The starting design was a nanobody (VHH) that sat against a helical surface of the flagellar secretion chaperone FliS from Bdellovibrionota, reaching it with all three complementarity-determining regions (CDRs).

Target sequence: MAGPYGANQYKQTSIMTASKGQILLMLYEAAIRNVKKASLAIEKNDMVTKGTSIGKAHDILNELVNTLDFEVGGNIAQELERLYSFMIETLIKANIENSKDKLANIQHLLETLLEGWRGAVMQVNKSTAAK

Starting nanobody: QVQLVESGGGLVQAGGSLRLSCAASGRALGMYAFGWFRRAPGKEREFVATIAWFDGYTFYTDSVKGRFTISRDHAKNTVSLQMNSLRPEDTAVYYCAARPLFTGLTSEENVKYWGQGTRVTVSA

Predicted starting complex, target first:
């Protein structure tokens, strides 16, 4: 395959290389940390920390969108893009409204996705390590 | 776990309208797309329409486009199918379905939870 990942790398799992998989997990974990931090900041009326934390989560979600390969991922990548876009919109509303409920929704979605990715990344790591 | 309960089936004349409802209960509904499949007498179950819970993205089989509208209501945890301009060939048992995201849109093999079905009969 002549795409951005090279000629021989197209497969269902090719978007989950070992190093790319670890970066993906780190992004999810960081997004979750910042969403939790923003929720706590709202409870404490700390609007500076809220804004900074939401800004970081927003940037991370945009990075996740940038990781998508629509040629490789097809419908799955399209659904992920829509889900990331939904979370970005929800973050913006949560910031304006100071809504812990909206932040909790985003946190739950991210945690569910992270659980799924951890399984996939562990399989890729085992295959790489066996070499 | 997701539980699905359909209602709204019945008998209607060709050209008429009917609204099906599906009450969804359970955790993590946002990670599912909901939809409708139907089984006509003597036929295999076929895809009708789907809606993603989180953003409301919809997809329809060609034979119902422009006549059927799928919708969801987050407050009531329901998915509805408004069926207009009904035809005798729309006669079937209609099943509410929940499909995990990141699976194929129209394949019944990707459906994880089914309702019991509600009968729709369209008379000539």
């Amino acid at each position: 395959m002549a795409g951005p990942y090279g000629a021989n790398q197209y497969k269902q799992t090719s978007i989950m290389t070992a190093s790319k998989g670890q970066i993906l997990l780190m992004l999810y974990e960081a997004a979750i940390r910042n969403v939790k931090k923003a929720s706590l900041a709202i409870e404490k009326n700390d609007m500076v920390t809220k804004g900074t934390s939401i800004g970081k989560a927003h940037d991370i979600l945009n990075e996740l969108v940038n990781t998508l390969d629509f040629e490789v991922g097809g419908n799955i990548a399209q659904e992920l893009e829509r889900l990331y876009s939904f979370m970005i919109e929800t973050l913006i509303k949560a910031n304006i409204e100071n809504s812990k409920d909206k932040l909790a929704n985003i946190q739950h979605l991210l945690e569910t996705l992270l659980e799924g990715w951890r399984g996939a990344v562990m399989q890729v790591n085992k295959s790489t390590a066996a070499k | 776990q997701v539980q699905l309960v359909e209602s709204g089936g019945g008998l209607v004349q060709a050209g008429g309208s009917l609204r099906l409802s599906c009450a969804a209960s359970g955790r993590a509904l946002g990670m599912y797309a909901f939809g409708w499949f139907r089984r006509a007498p003597g036929k295999e179950r076929e895809f009708v329409a789907t809606i993603a819970w989180f953003d409301g993205y919809t997809f329809y089989t060609d034979s119902v486009k422009g006549r059927f509208t799928i919708s969801r209501d987050h407050a009531k945890n329901t998915v509805s199918l408004q069926m207009n301009s009904l035809r005798p060939e729309d006669t079937a048992v209609y099943y509410c379905a929940a499909r995990p995201l990141f699976t194929g849109l129209t394949s019944e093999e990707n459906v994880k939870y089914w309702g019991q079905g509600t009968r729709v009969t369209v008379s000539a």

All structures and changes in binding described here were predicted by computation, and none was measured experimentally. Residues are numbered sequentially along each chain rather than by an antibody scheme.

In CDR1, Met31 rested on the target's Leu109, Thr112 and Leu113. CDR2 gathered around the target's Arg82: Asp55 formed a salt bridge with it, Tyr57 lay against it, and Phe54 covered it along with the neighbouring Leu83 and Phe86. From CDR3, Arg99 formed a salt bridge with the target's Glu79, Phe102 met a largely aliphatic patch beside that glutamate, and Thr103 made a backbone hydrogen bond to the target's Asn75. This design was the first baseline, and a variant replaced the baseline only if it ranked higher.

Round 1 tested D55E, which lengthened by one methylene group the CDR2 aspartate paired with the target's Arg82. The predicted effect was negative. The variant could not be placed reliably on FliS, so its contacts were unknown. Because the charge was unchanged, the result suggested that the salt bridge depended on the reach and geometry of the shorter side chain.

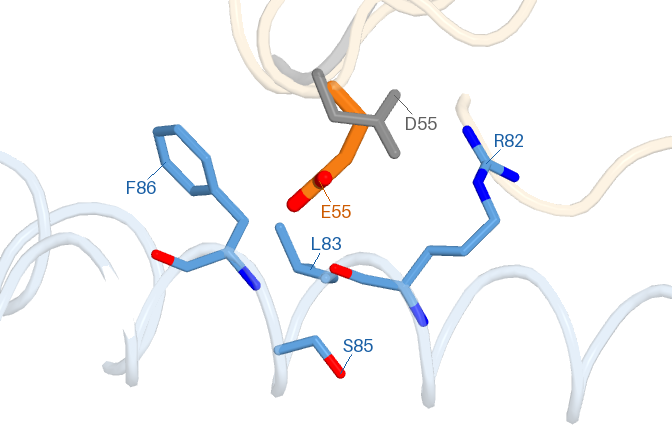
D55E overlaid on the baseline pose near Arg82, Leu83, Ser85 and Phe86 of FliS, with the old side chain in gray, the new one in orange and target residues in blue. The close-ups each come from a single predicted structure, whose polar contacts are dashed; the text goes by what most predictions agree on, which may be fewer bonds.

Round 2 combined D55Y+T103Y, putting tyrosines in place of the same aspartate and of the CDR3 threonine bonded to the target's Asn75. This variant was predicted to bind more weakly, and no dependable structure of its complex emerged. Losing the charge opposite Arg82 was a plausible cause, although the bulky ring at position 103 could also have contributed.

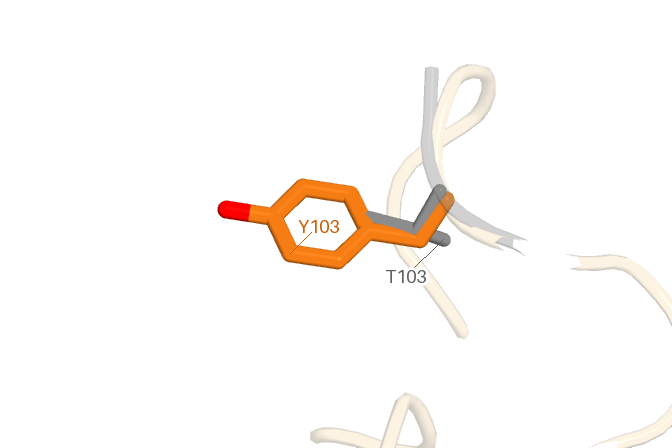
T103Y overlaid on the baseline pose, with no target residue near enough to be drawn.

In round 3, F54M exchanged the CDR2 ring lying on the target's Arg82, Leu83 and Phe86 for a flexible thioether chain. The modelled interaction got weaker, and the nanobody's position became uncertain. Methionine is also hydrophobic, so the site probably favored the broad, rigid face of phenylalanine, a shape well suited to lying against arginine and other aromatic rings.

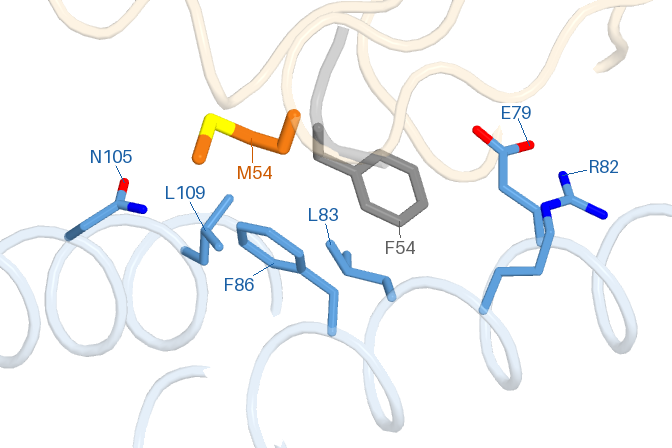
F54M among target residues that include Arg82, Leu83 and Phe86.

Round 4 made the swap F102H in CDR3, where the phenylalanine touched the target's Ile76, Glu79, Leu80 and Leu113 and formed a backbone hydrogen bond to Glu79. The swap was predicted to be neutral and was not carried forward. Histidine kept the hydrogen bond and the contacts with Leu80 and Leu113, but no longer packed against Ile76 or Glu79. Elsewhere, the nanobody's Met31 gained contact with the target's His108, and its Leu101 with the target's Leu83. These gains may have offset the losses.

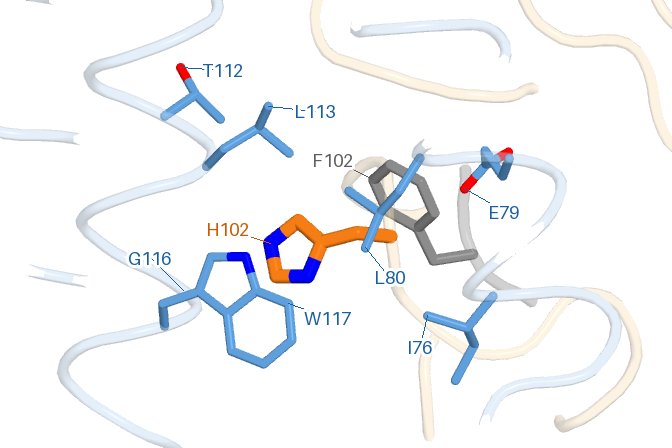
F102H with surrounding target residues, including Ile76, Glu79, Leu80 and Leu113.

Two loops changed in round 5, with Y57D+R99N. Tyr57 of CDR2 had leaned on the target's Arg82, while Arg99 of CDR3 had paired with the target's Glu79. Together the swaps were predicted to be deleterious, and they left no trustworthy pose to inspect. An aromatic contact and a charged partner had been removed at once, so this round alone could not apportion the cost.

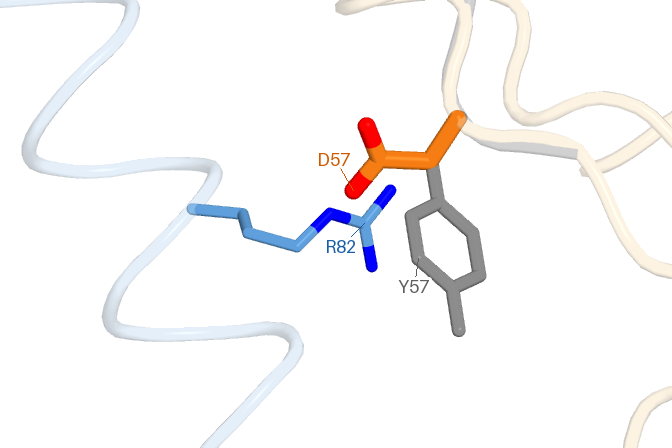
Y57D from the double variant, superimposed on the baseline pose beside the target's Arg82.

Round 6 applied Y57D alone, replacing the ring against the target's Arg82 while leaving the nanobody's Arg99 intact. The predicted effect was again negative, with the binding geometry unresolved. An acid near an arginine might seem attractive, but the short aspartate probably could not replace the surface that tyrosine offered. This swap was thus unfavorable by itself, while the separate effect of R99N remained unknown.

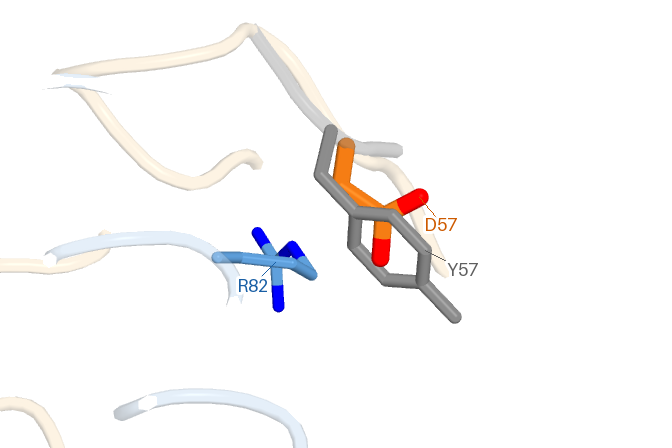
The single swap Y57D next to the target's Arg82.

Round 7 altered adjacent CDR3 residues with F102Y+T103L. The first swap added a hydroxyl to the ring lying on the target's Ile76, Glu79, Leu80 and Leu113, and the second replaced the threonine bonded to the target's Asn75. The modelled interaction weakened, and the complex was too uncertain for contacts to be assigned. A hydroxyl may have been costly to bury among aliphatic side chains, or the loss of the branched, polar threonine may have reshaped the loop.

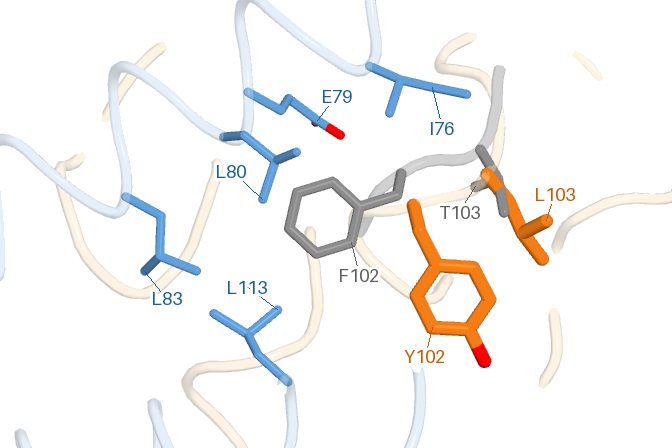
F102Y+T103L laid over the baseline pose, with the target's Ile76, Glu79, Leu80, Leu83 and Leu113.

Round 8 introduced two lysines, D55K+L101K. Asp55 had been paired with the target's Arg82, whereas Leu101 in CDR3 only grazed the target's Glu79. The resulting nanobody was predicted to bind more weakly and had no well-defined placement. Repulsion between Lys55 and Arg82 was a likely contributor, and any attraction between Lys101 and Glu79 apparently did not compensate.

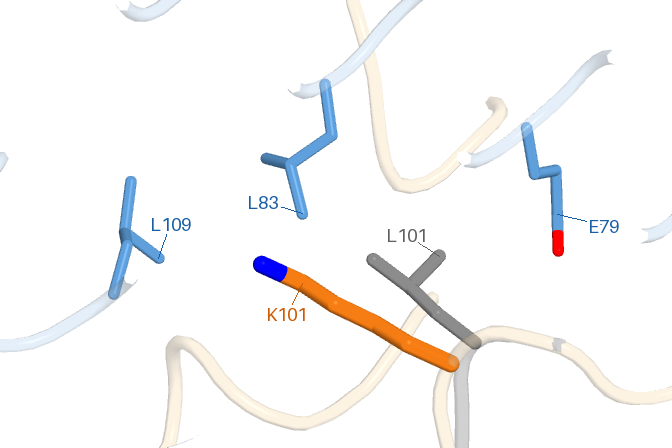
L101K superimposed on the baseline pose near the target's Glu79, Leu83 and Leu109.

In round 9, G56D added a side chain to a CDR2 glycine that had no consistent contact with FliS. The swap was predicted to be deleterious. No reliable pose was obtained, and the original contacts did not explain the result. Glycine can adopt backbone angles that other residues resist, so it may have helped shape the loop between Asp55 and Tyr57.

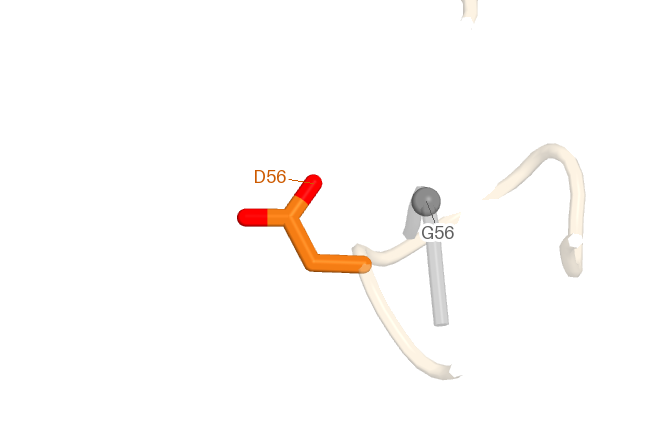
G56D in CDR2, with no target residue close enough to appear.

Round 10 tested A52E at a CDR2 alanine that only brushed the target's Arg82. The modelled interaction became weaker, without a clear arrangement of the two proteins. One possible reason was that the much larger glutamate crowded the loop or repelled the nearby Asp55. As in rounds 6 and 9, adding an acid to the loop facing Arg82 brought no predicted benefit.

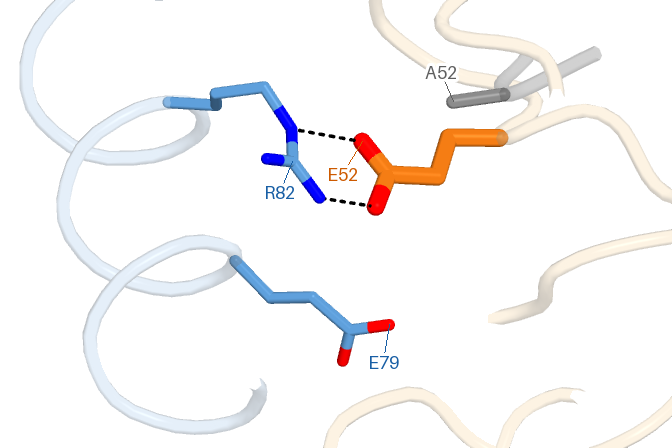
A52E with the target's Glu79 and Arg82.

Round 11 returned to CDR3 with F102L, placing a branched aliphatic side chain where the ring had touched the target's Ile76, Glu79, Leu80 and Leu113. The variant was predicted to bind far more tightly and became the baseline. Leu102 kept the backbone hydrogen bond to Glu79 and the packing against Ile76, Glu79 and Leu80, but gave up Leu113. Its neighbour Leu101 now settled against the target's Glu79 and Leu83.

A reasonable inference was that leucine fitted the aliphatic patch better and let the loop seat more closely. Histidine had also brought Leu101 onto Leu83, with no net predicted gain, which suggested that the side chain needed to be nonpolar as well as smaller than phenylalanine.

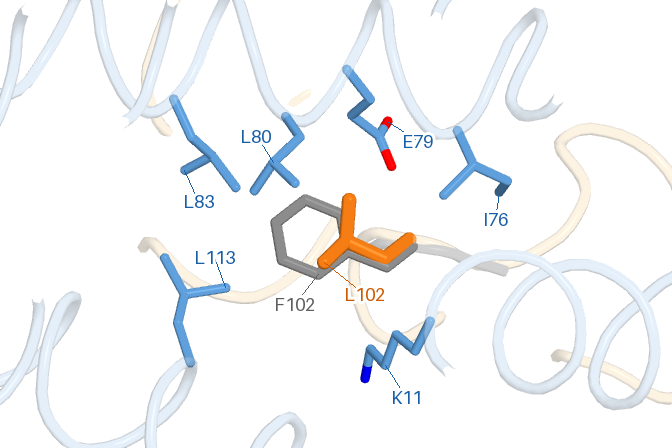
F102L with the earlier nanobody laid onto the new pose, among target residues including Ile76, Glu79, Leu80, Leu83 and Leu113.

Round 12 added A28D+G104D to the Leu102 baseline. Ala28 in CDR1 had rested on the target's His108, and Gly104 in CDR3 had lacked a steady partner. The predicted effect was positive, and both swaps were carried forward. Asp28 formed a hydrogen bond to His108, while Asp104 made only glancing contact with the target's Ile76. A carboxylate is a good acceptor for a histidine NH group, which made that bond an appealing explanation, but neither swap was tested alone.

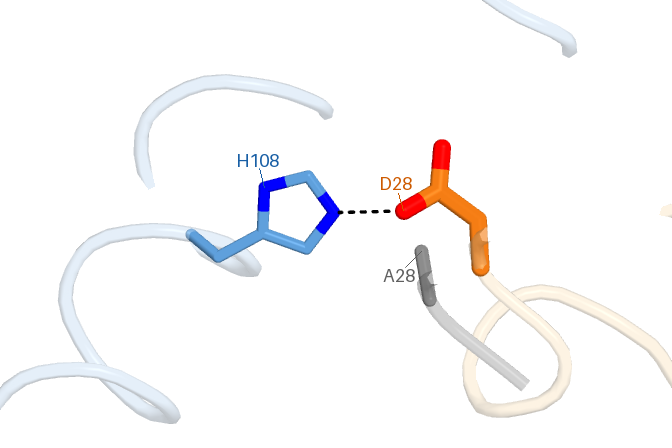
A28D beside the target's His108.

In round 13, Y57R+R99A replaced the tyrosine against the target's Arg82 and truncated the arginine paired with the target's Glu79. The modelled interaction got much weaker, no credible pose remained, and the baseline stood. The pair probably set like charges close together at one site while removing a salt bridge at another, although the share of each could not be determined.

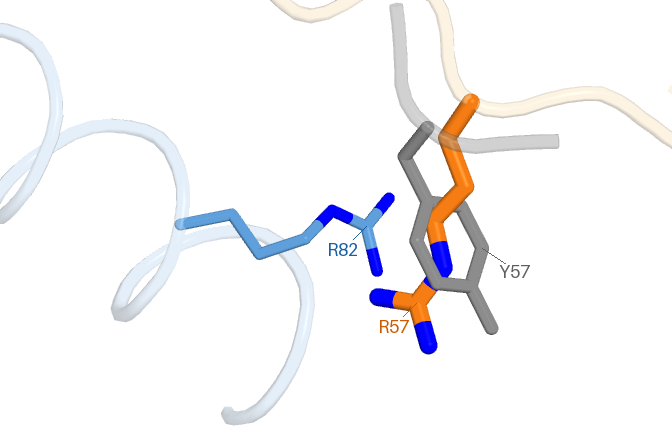
Y57R beside the target's Arg82.

Round 14 restored the original ring with L102F. In this baseline, Leu102 touched the target's Ile76, Glu79, Leu80 and Leu83 and held the backbone hydrogen bond to Glu79. The reversal was predicted to be deleterious, so leucine stayed. Phenylalanine preserved the hydrogen bond and regained the target's Leu113, but it lost Ile76, and the nanobody's Leu101 lost its contact with Leu83. This supported the idea that the larger ring kept CDR3 from seating as well.

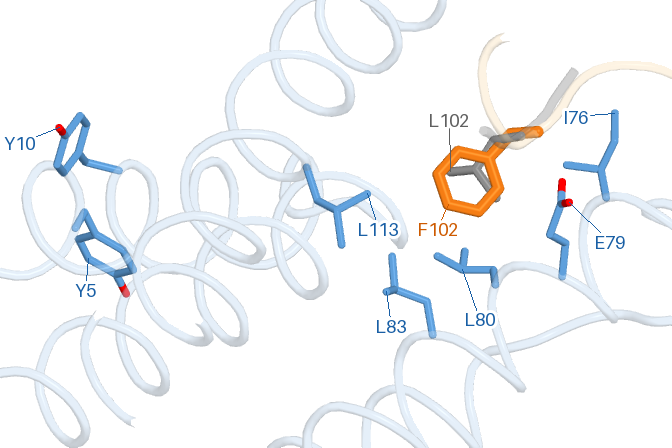
L102F among target residues including Tyr5, Ile76, Glu79, Leu80, Leu83 and Leu113.

Round 15 tested G30Q at a CDR1 glycine that made no lasting contact with the target. The variant was predicted to bind more tightly and became the baseline. Gln30 formed a hydrogen bond to the target's Asn105 and lay against its Leu109. Glutamine probably suited this mixed surface because its methylene groups could cover a leucine while its amide reached a polar partner.

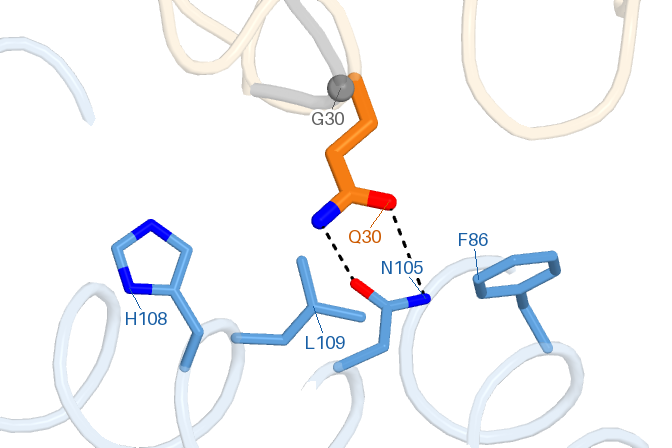
G30Q with the target's Phe86, Asn105, His108 and Leu109.

The best design of the series therefore carried A28D+G30Q+F102L+G104D. It was predicted to bind far more tightly than the starting nanobody, and its interface was modelled with confidence.

Final nanobody: QVQLVESGGGLVQAGGSLRLSCAASGRDLQMYAFGWFRRAPGKEREFVATIAWFDGYTFYTDSVKGRFTISRDHAKNTVSLQMNSLRPEDTAVYYCAARPLLTDLTSEENVKYWGQGTRVTVSA

In this complex, the nanobody also met a loop near the N-terminus of FliS, with Pro100 on the target's Pro4 and both Met31 and Leu102 on the target's Tyr5. The nanobody's Leu105 lay against the target's Asn75, and both original salt bridges were present.

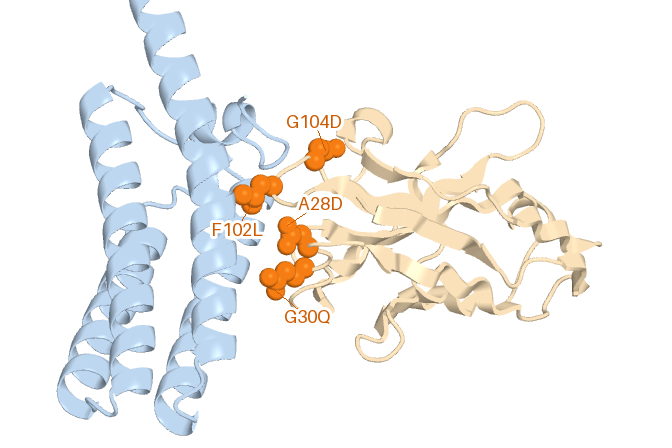
The whole final complex, with FliS in pale blue, the nanobody in pale orange and the side chains that differ from the start as orange spheres.

Overall, the predictions favored a binder that matched the target's Arg82 and Glu79 with opposite charges and fitted the hydrophobic surface around them. At Arg82, this meant a short acid at binder position 55, flanked by aromatic rings at 54 and 57, with Ala52 and Gly56 left small. At Glu79, the favored designs kept Arg99, although it was never changed alone, and placed leucines at 101 and 102. The compact aliphatic side chain at 102 gave the largest predicted gain. In CDR1, the predictions favored glutamine at 30 for the target's Asn105 and Leu109, and aspartate at 28 facing the target's His108, the latter tested only together with Asp104. They disfavored lengthening the acid at 55, trading the CDR2 rings for the nonaromatic residues tried, adding acids at 52 or 56, and returning a large ring to 102, as well as every combination that removed either salt bridge.